Scientist: The target is an ATP-binding protein from Gemmobacter, possibly just one domain of it: MVFERSHFRADPVSVRAALQRFEQGSVLGPLGADHRDCVLLVLAEVLNNVAEHAYAGDAGPVAVALRLRGRSIEARVVDRGGVAPALGIGRACDPLALPEGGFGTGLIRTLASGICQESRMGCNILQFRMDVDNVA

The starting binder is a nanobody, numbered sequentially rather than by an antibody scheme: EVQLQESGGGLVQAGGSLRLSCAASGSISGVLMMGWYRQAPGKQREVVAVIFRGGITKYVDSVKGRFTISRDNAKNTVYLQMNSLKPEDTAVYYCNVASKRGYRLREWGKGTLVTVSS

Co-folded model of the target and the binder:
């Protein structure tokens, strides 16, 4: 099992730095370039949403954990941006629980699976999977 | 800046086919993904199909088996072959790219209208 995590502030500079670190990291670095780029694009959309909305424009903490399990990347993104987003208040492991709006939400739903969002103990938790099987 | 030029839209009967083209020019270094989105009247813009630099493709479920995205790297052009068209495919189709600079969708085309009559 290959695992990597990072903790940082949800601001654009820190998000970009974290994405660069994951690109070179133990989970994403060994992937074929297209698969790596696909995962990074989904992460970027998720993390930019956190930076824009979770803290009302103020940077706050965010944690990302990545795991390679079989032929899938499993991702977990946690922030402490207060009450749950407009969708998915409470436990919501439903693709429709993703926040509405923005161009990136549809991309996340098209590129990722197993999308699960919940809020508990003052944290918003988003989980998803991405198939990195080379068979298209 | 990247400039995008869509073409190939038009009116077609249900069951018919169209091929959309999008030529990209300008500062195309770092482009990771090119793709097609569509927006029907009164609806949000949705992803249709994307293609990564190495050839991996992804499709929204509603078009799988009917639409094929491809690219010509020498021409920096992406194509969308749309077969077995349905009235619900009626929309303005937009070309888009994503780049390594910030990993976000940056550049949109002006759109091309596809109308599928029953």
């Amino acid at each position: 099992m290959v695992f990597e995590r990072s903790h940082f502030r949800a601001d654009p500079v820190s998000v970009r730095a974290a994405l660069q670190r994951f690109e070179q990291g133990s989970v994403l670095g060994p992937l074929g370039a297209d698969h790596r780029d696909c995962v990074l694009l989904v992460l970027a959309e998720v993390l930019n949403n956190v930076a824009e909305h979770a803290y009302a424009g103020d940077a706050g903490p965010v944690a990302v954990a990545l795991r390679l399990r079989g032929r899938s990347i499993e991702a977990r993104v946690v922030d402490r941006g207060g009450v749950a987003p407009a969708l998915g208040i409470g436990r919501a492991c439903d693709p429709l629980a993703l926040p509405e709006g923005g161009f990136g939400t549809g991309l996340i739903r098209t590129l990722a699976s197993g999308i699960c969002q919940e809020s508990r103990m003052g944290c918003n938790i988003l989980q998803f999977r991405m198939d990195v099987d080379n068979v298209a | 800046e990247v400039q995008l030029q869509e073409s190939g839209g038009g009116l077609v009967q249900a069951g018919g086919s169209l091929r959309l083209s999008c030529a990209a020019s300008g500062s195309i270094s770092g482009v990771l993904m090119m793709g097609w989105y569509r927006q029907a009247p009164g609806k949000q813009r949705e992803v249709v199909a994307v293609i990564f630099r190495g050839g991996i493709t992804k499709y929204v479920d509603s078009v799988k088996g009917r639409f094929t995205i491809s690219r010509d790297n020498a021409k920096n052009t992406v194509y969308l072959q749309m077969n077995s068209l349905k009235p619900e495919d009626t929309a303005v189709y937009y070309c888009n790219v994503a780049s390594k600079r910030g990993y976000r969708l940056r550049e949109w085309g002006k759109g091309t209208l596809v109308t599928v009559s029953s």

Where does it sit?

Colleague: On a mostly helical surface. The nanobody's CDR2 lies against target Asp34, His35, Asp37 and Cys38, while CDR3 reaches Glu23, Leu40, Leu41 and Ala44. Its framework meets the target's Leu107, Thr110 and a loop bearing Phe103. All structures and binding effects here are computed, not measured.

Scientist: Would lysine in place of Arg53 in CDR2 disrupt binding?

Colleague: No, predicted binding looks undisturbed. Arginine only grazes target Asp34 and Asp37, and lysine grazes Asp34 alone. The positive charge is kept and little contact is at stake. The starting design remains the current lead.

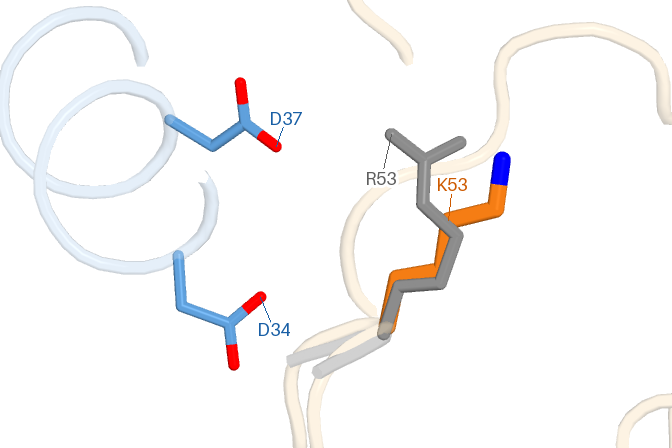
Lysine in place of Arg53 near target Asp34 and Asp37, with the old side chain gray, the new one orange and target residues blue. Each close-up shows one of several predicted models, with close polar atoms joined by dashes; the text counts only contacts that most of the models share.

Scientist: What's proline in place of Leu105 in CDR3 likely to do?

Colleague: Likely enhance binding. Leucine only brushes target Glu45, Phe103 and Leu107, whereas proline rests against the Phe103 ring. Next door, the binder's Arg104 gains a salt bridge to target Glu45. Proline restricts the backbone, so it may steady the loop as well as provide a nonpolar surface. This becomes the current lead.

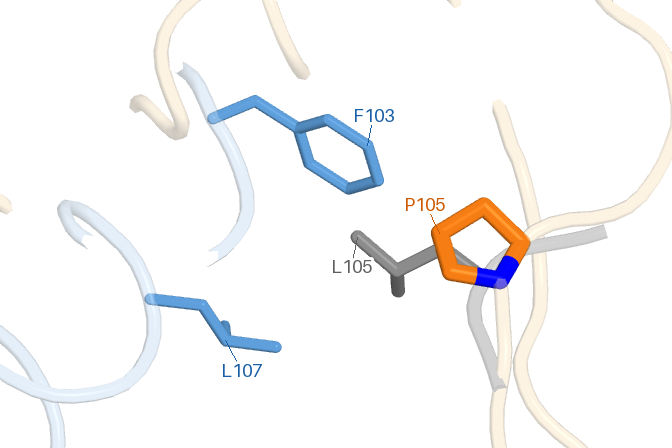
Proline in place of Leu105, with target Phe103 and Leu107.

Scientist: Describe the change in predicted affinity with serine in place of Phe52 in CDR2.

Colleague: Predicted affinity falls. Phenylalanine spans target Asp34, Asp37, Cys38 and Leu41; serine offers just a hydrogen bond to Asp34. The binder shifts, and the backbones of its Gly55 and Ile56 lose their hydrogen bonds to Asp34. The ring probably both covers this patch and positions the loop, so Phe52 stays.

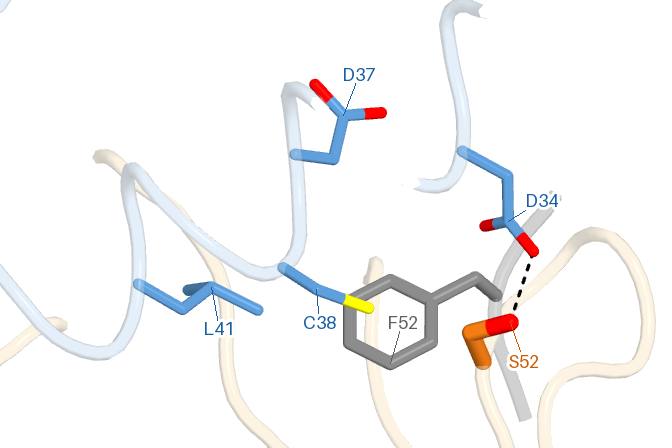
Serine in place of Phe52, with target Asp34, Asp37, Cys38 and Leu41.

Scientist: If we swap in phenylalanine for Val50 in CDR2, does the binder hold on any differently?

Colleague: Yes, it's predicted to lose some hold. Valine scarcely reaches target Leu111. Phenylalanine presses against target Leu107, but the binder's Val47 gives up that leucine and meets Gly106 instead. The larger ring may simply displace a well-fitted neighbor. We keep valine.

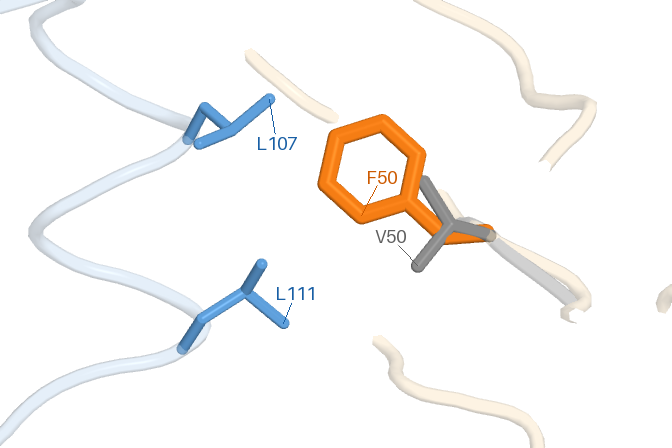
Phenylalanine in place of Val50, with target Leu107 and Leu111.

Scientist: Would lysine in place of Tyr59 in CDR2, with tyrosine in place of Arg104 in CDR3, disrupt binding?

Colleague: Yes, predicted binding weakens, and the current lead stands. Either residue at 59 only skims target Thr110. Arg104, however, forms salt bridges with target Glu45 and Glu52, lies against Asn48 and hydrogen-bonds to Asn49. Uncharged tyrosine keeps none of that. The binder shifts, and its Tyr103 leaves target Leu19, Leu40 and Leu41. Losing arginine is the likelier cause, though the changes aren't separated.

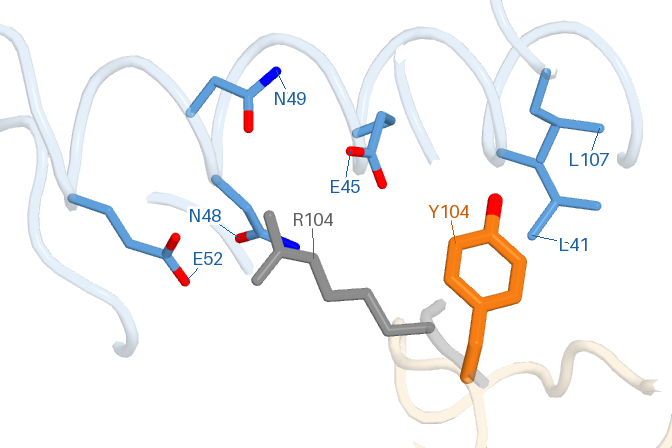
Tyrosine in place of Arg104, with target Leu41, Glu45, Asn48, Asn49, Glu52 and Leu107.

Scientist: What's isoleucine in place of Lys58 in CDR2, plus phenylalanine in place of Tyr103 in CDR3, likely to do?

Colleague: Likely diminish binding sharply, so neither is kept. Isoleucine meets target Leu111 as lysine does. The ring at binder position 103 moves from target Leu19, Leu40 and Ala44 toward Glu45 and Leu107, retaining Leu41. The binder's Arg101 also ends up near target Arg16, where like charges may repel. A rearranged CDR3 could explain the drop, but neither change can take the blame alone.

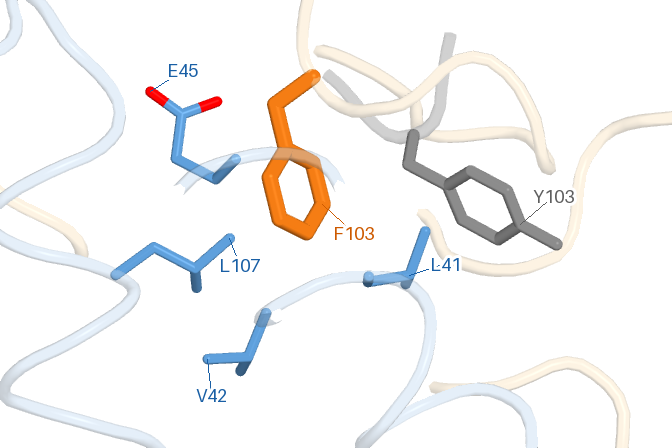
Phenylalanine in place of Tyr103, with the old binder overlaid on the new pose and target Leu41, Val42, Glu45 and Leu107 drawn.

Scientist: How does predicted affinity respond to valine in place of Leu32 in CDR1 and leucine in place of Ile56 in CDR2?

Colleague: It rises, making this the current lead. Locally, little differs: valine still rests on target Asp37, and leucine keeps the contacts with Asp34 and His35, including the backbone hydrogen bond to Asp34. Elsewhere, binder Gln44 gains contact with target Gly101, and binder Tyr103 hydrogen-bonds to Asp37 while leaving Leu19. Arg104 loses its bridge to target Glu45. The new shapes may let the binder settle better, but the credit belongs to the pair.

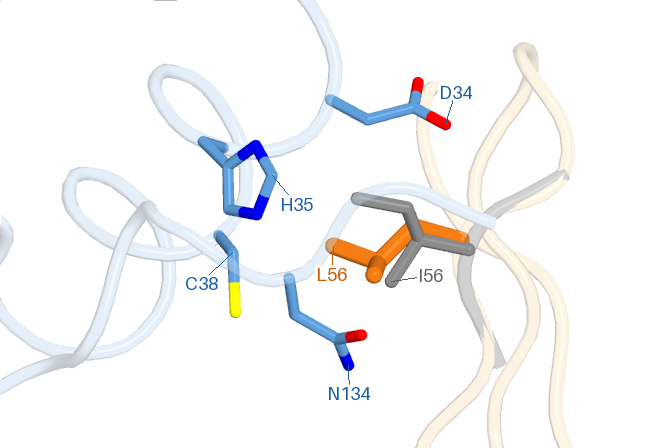
Leucine in place of Ile56, with target Asp34, His35, Cys38 and Asn134.

Scientist: With phenylalanine in place of both Lys58 and Tyr103, does the binder hold on any differently?

Colleague: Not really; the prediction is much as before, so the current lead stays. Phe58 keeps target Leu111 and adds Cys38. The binder's Phe103 has no stable contact, giving up tyrosine's hydrogen bond to Asp37 and its fit against Leu40, Leu41 and Ala44. Binder Ala98 picks up Leu41, which may compensate. So losing this tyrosine isn't always costly.

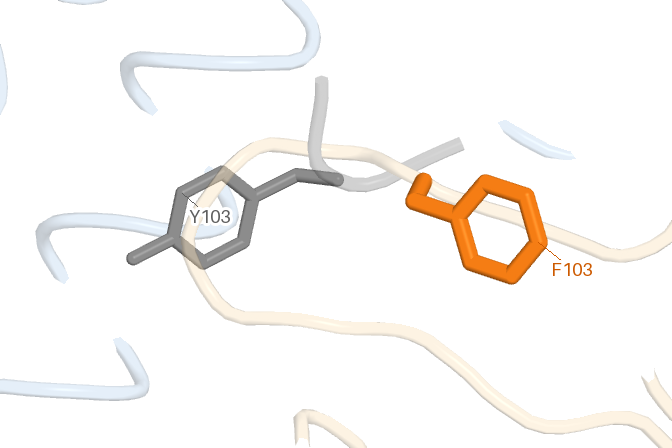
Phenylalanine in place of Tyr103, with the old binder overlaid on the new pose and no target residue close enough to draw.

Scientist: Would tyrosine in place of Phe52, with leucine in place of Tyr103, disrupt binding?

Colleague: Yes, severely, by the prediction, and both are dropped. Tyr52 retains target Asp34, Asp37 and Cys38 but loses Leu41. The binder's Leu103 abandons tyrosine's site for the target's Phe103, which binder Pro105 no longer contacts. Binder Arg104 also loses target Asn48 and Glu52. The added hydroxyl may fit poorly, or leucine may reorganize CDR3; this variant can't tell us which.

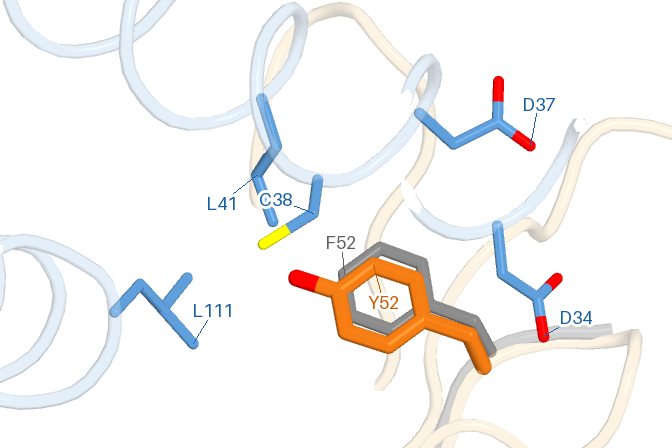
Tyrosine in place of Phe52, with target Asp34, Asp37, Cys38, Leu41 and Leu111.

Scientist: What's phenylalanine in place of Lys58 likely to do by itself?

Colleague: Likely nothing. The ring again adds target Cys38 to Leu111, but binder Gln44 loses the target's Gly101 and Gly102, and binder Val47 loses Leu107. Gains and losses may cancel, and Lys58 stays. The result matches the variant that also replaces Tyr103 with phenylalanine, suggesting that second change costs little in this setting.

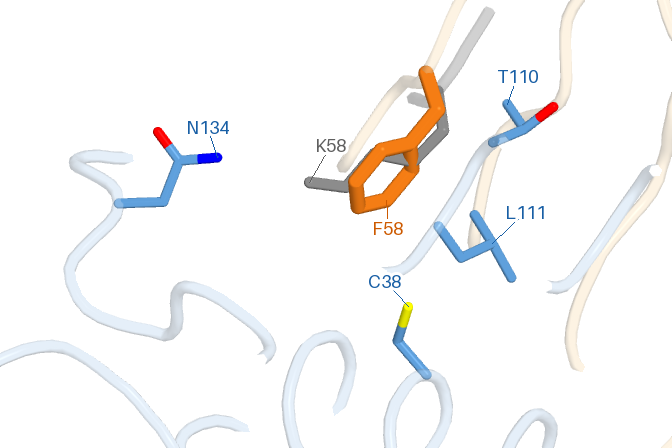
Phenylalanine in place of Lys58, with target Cys38, Thr110, Leu111 and Asn134.

Scientist: Describe the effect on predicted affinity of phenylalanine in place of Lys58 with glutamate in place of Arg101 in CDR3.

Colleague: Predicted affinity holds steady, so neither is adopted. Phe58 meets target Cys38 and Leu111 as before. Glutamate removes the like-charge pairing with target Arg16, but only brushes that residue and Asn48, forming no salt bridge. Binder Gln44 and Tyr103 also lose hydrogen bonds to target Gly102 and Asp37, respectively.

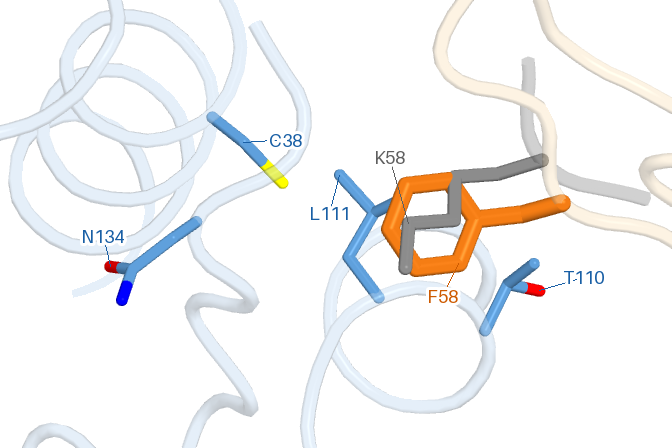
Phenylalanine in place of Lys58, with target Cys38, Thr110, Leu111 and Asn134.

Scientist: If we swap in asparagine for Ser99 and glutamate for Arg101, both in CDR3, does the hold change?

Colleague: Not really; the modelled hold is about the same. Neither residue at 99 makes lasting contact with the target. Glu101 trades the like-charge pairing for a backbone hydrogen bond with target Arg16. Since reversing the charge helps in neither variant, the repulsion is probably mild. The current lead is unchanged.

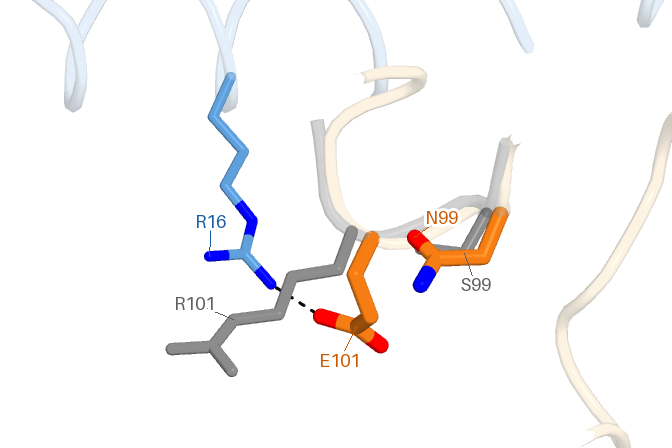
Glutamate in place of Arg101 and asparagine in place of Ser99, with target Arg16.

Scientist: Would threonine in place of Gly102 in CDR3 disrupt binding?

Colleague: No, predicted binding is essentially unaffected. Glycine skims target Ala44 and Asn48, while threonine skims Arg16 and Asn48. There seems to be room for a small side chain but little for it to grip, so glycine stays.

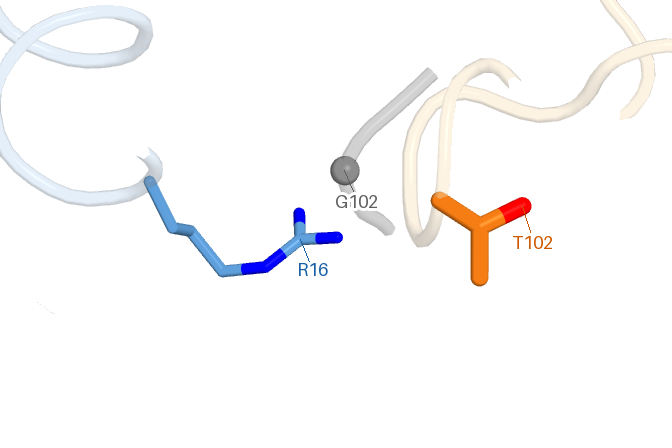
Threonine in place of Gly102, with target Arg16.

Scientist: What's histidine in place of Lys58 likely to do?

Colleague: Likely nothing, and it isn't carried forward. Histidine lies against target Leu111, as lysine does. Binder Ala98 gains target Leu41, while Gln44 and Val47 lose the same contacts as with phenylalanine alone. Covering Leu111 apparently doesn't require lysine's charge.

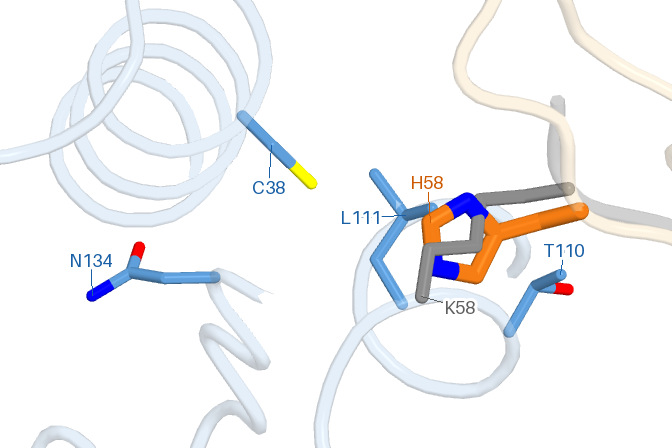
Histidine in place of Lys58, with target Cys38, Thr110, Leu111 and Asn134.

Scientist: And the predicted affinity with arginine in place of Tyr59?

Colleague: It holds steady, and tyrosine stays. Both side chains only graze target Thr110. Tolerance of a positive charge here supports, without proving, the idea that the earlier variant with Lys59 suffers from losing Arg104.

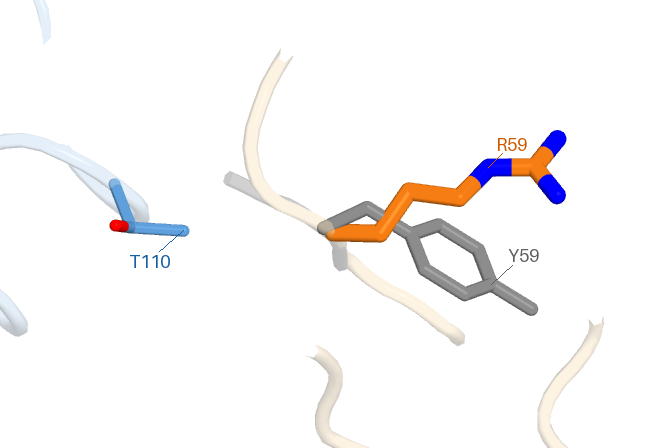
Arginine in place of Tyr59, with target Thr110.

Scientist: Which design comes out best overall?

Colleague: The one carrying Val32, Leu56 and Pro105, which has a confidently modelled interface and better predicted binding than the start: EVQLQESGGGLVQAGGSLRLSCAASGSISGVVMMGWYRQAPGKQREVVAVIFRGGLTKYVDSVKGRFTISRDNAKNTVYLQMNSLKPEDTAVYYCNVASKRGYRPREWGKGTLVTVSS

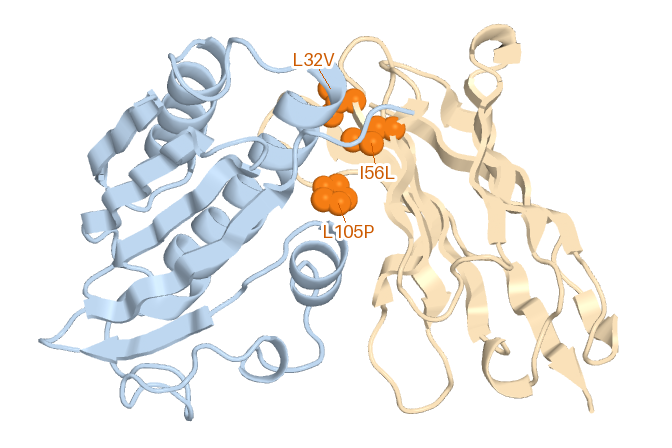
The final complex, with the target pale blue, the binder pale orange and side chains differing from the start as orange spheres.

Scientist: So what does this target want from a binder?

Colleague: The predictions favor phenylalanine at binder position 52, covering target Cys38 and Leu41, with the backbone of binder residues 54 to 56 hydrogen-bonding to Asp34. They favor proline at 105 against the target's Phe103, which binder Tyr37 and Trp108 also contact, and valine at 32 together with leucine at 56.

Positive side chains appear to suit the target's glutamates: binder Lys100 pairs with Glu23, and Arg104 with Glu52. Tyrosine is the safer choice at binder position 103, against target Leu40, Leu41 and Ala44, although phenylalanine is tolerated in one setting. Binder positions 53, 58, 59, 99, 101 and 102 accept some substitutions without predicted gain.

The predictions argue against serine at 52, a bulky ring at 50, and the pairs Lys59 with Tyr104, Ile58 with Phe103, and Tyr52 with Leu103. On this surface, a new contact is no guarantee of better predicted binding, especially when it displaces an existing one.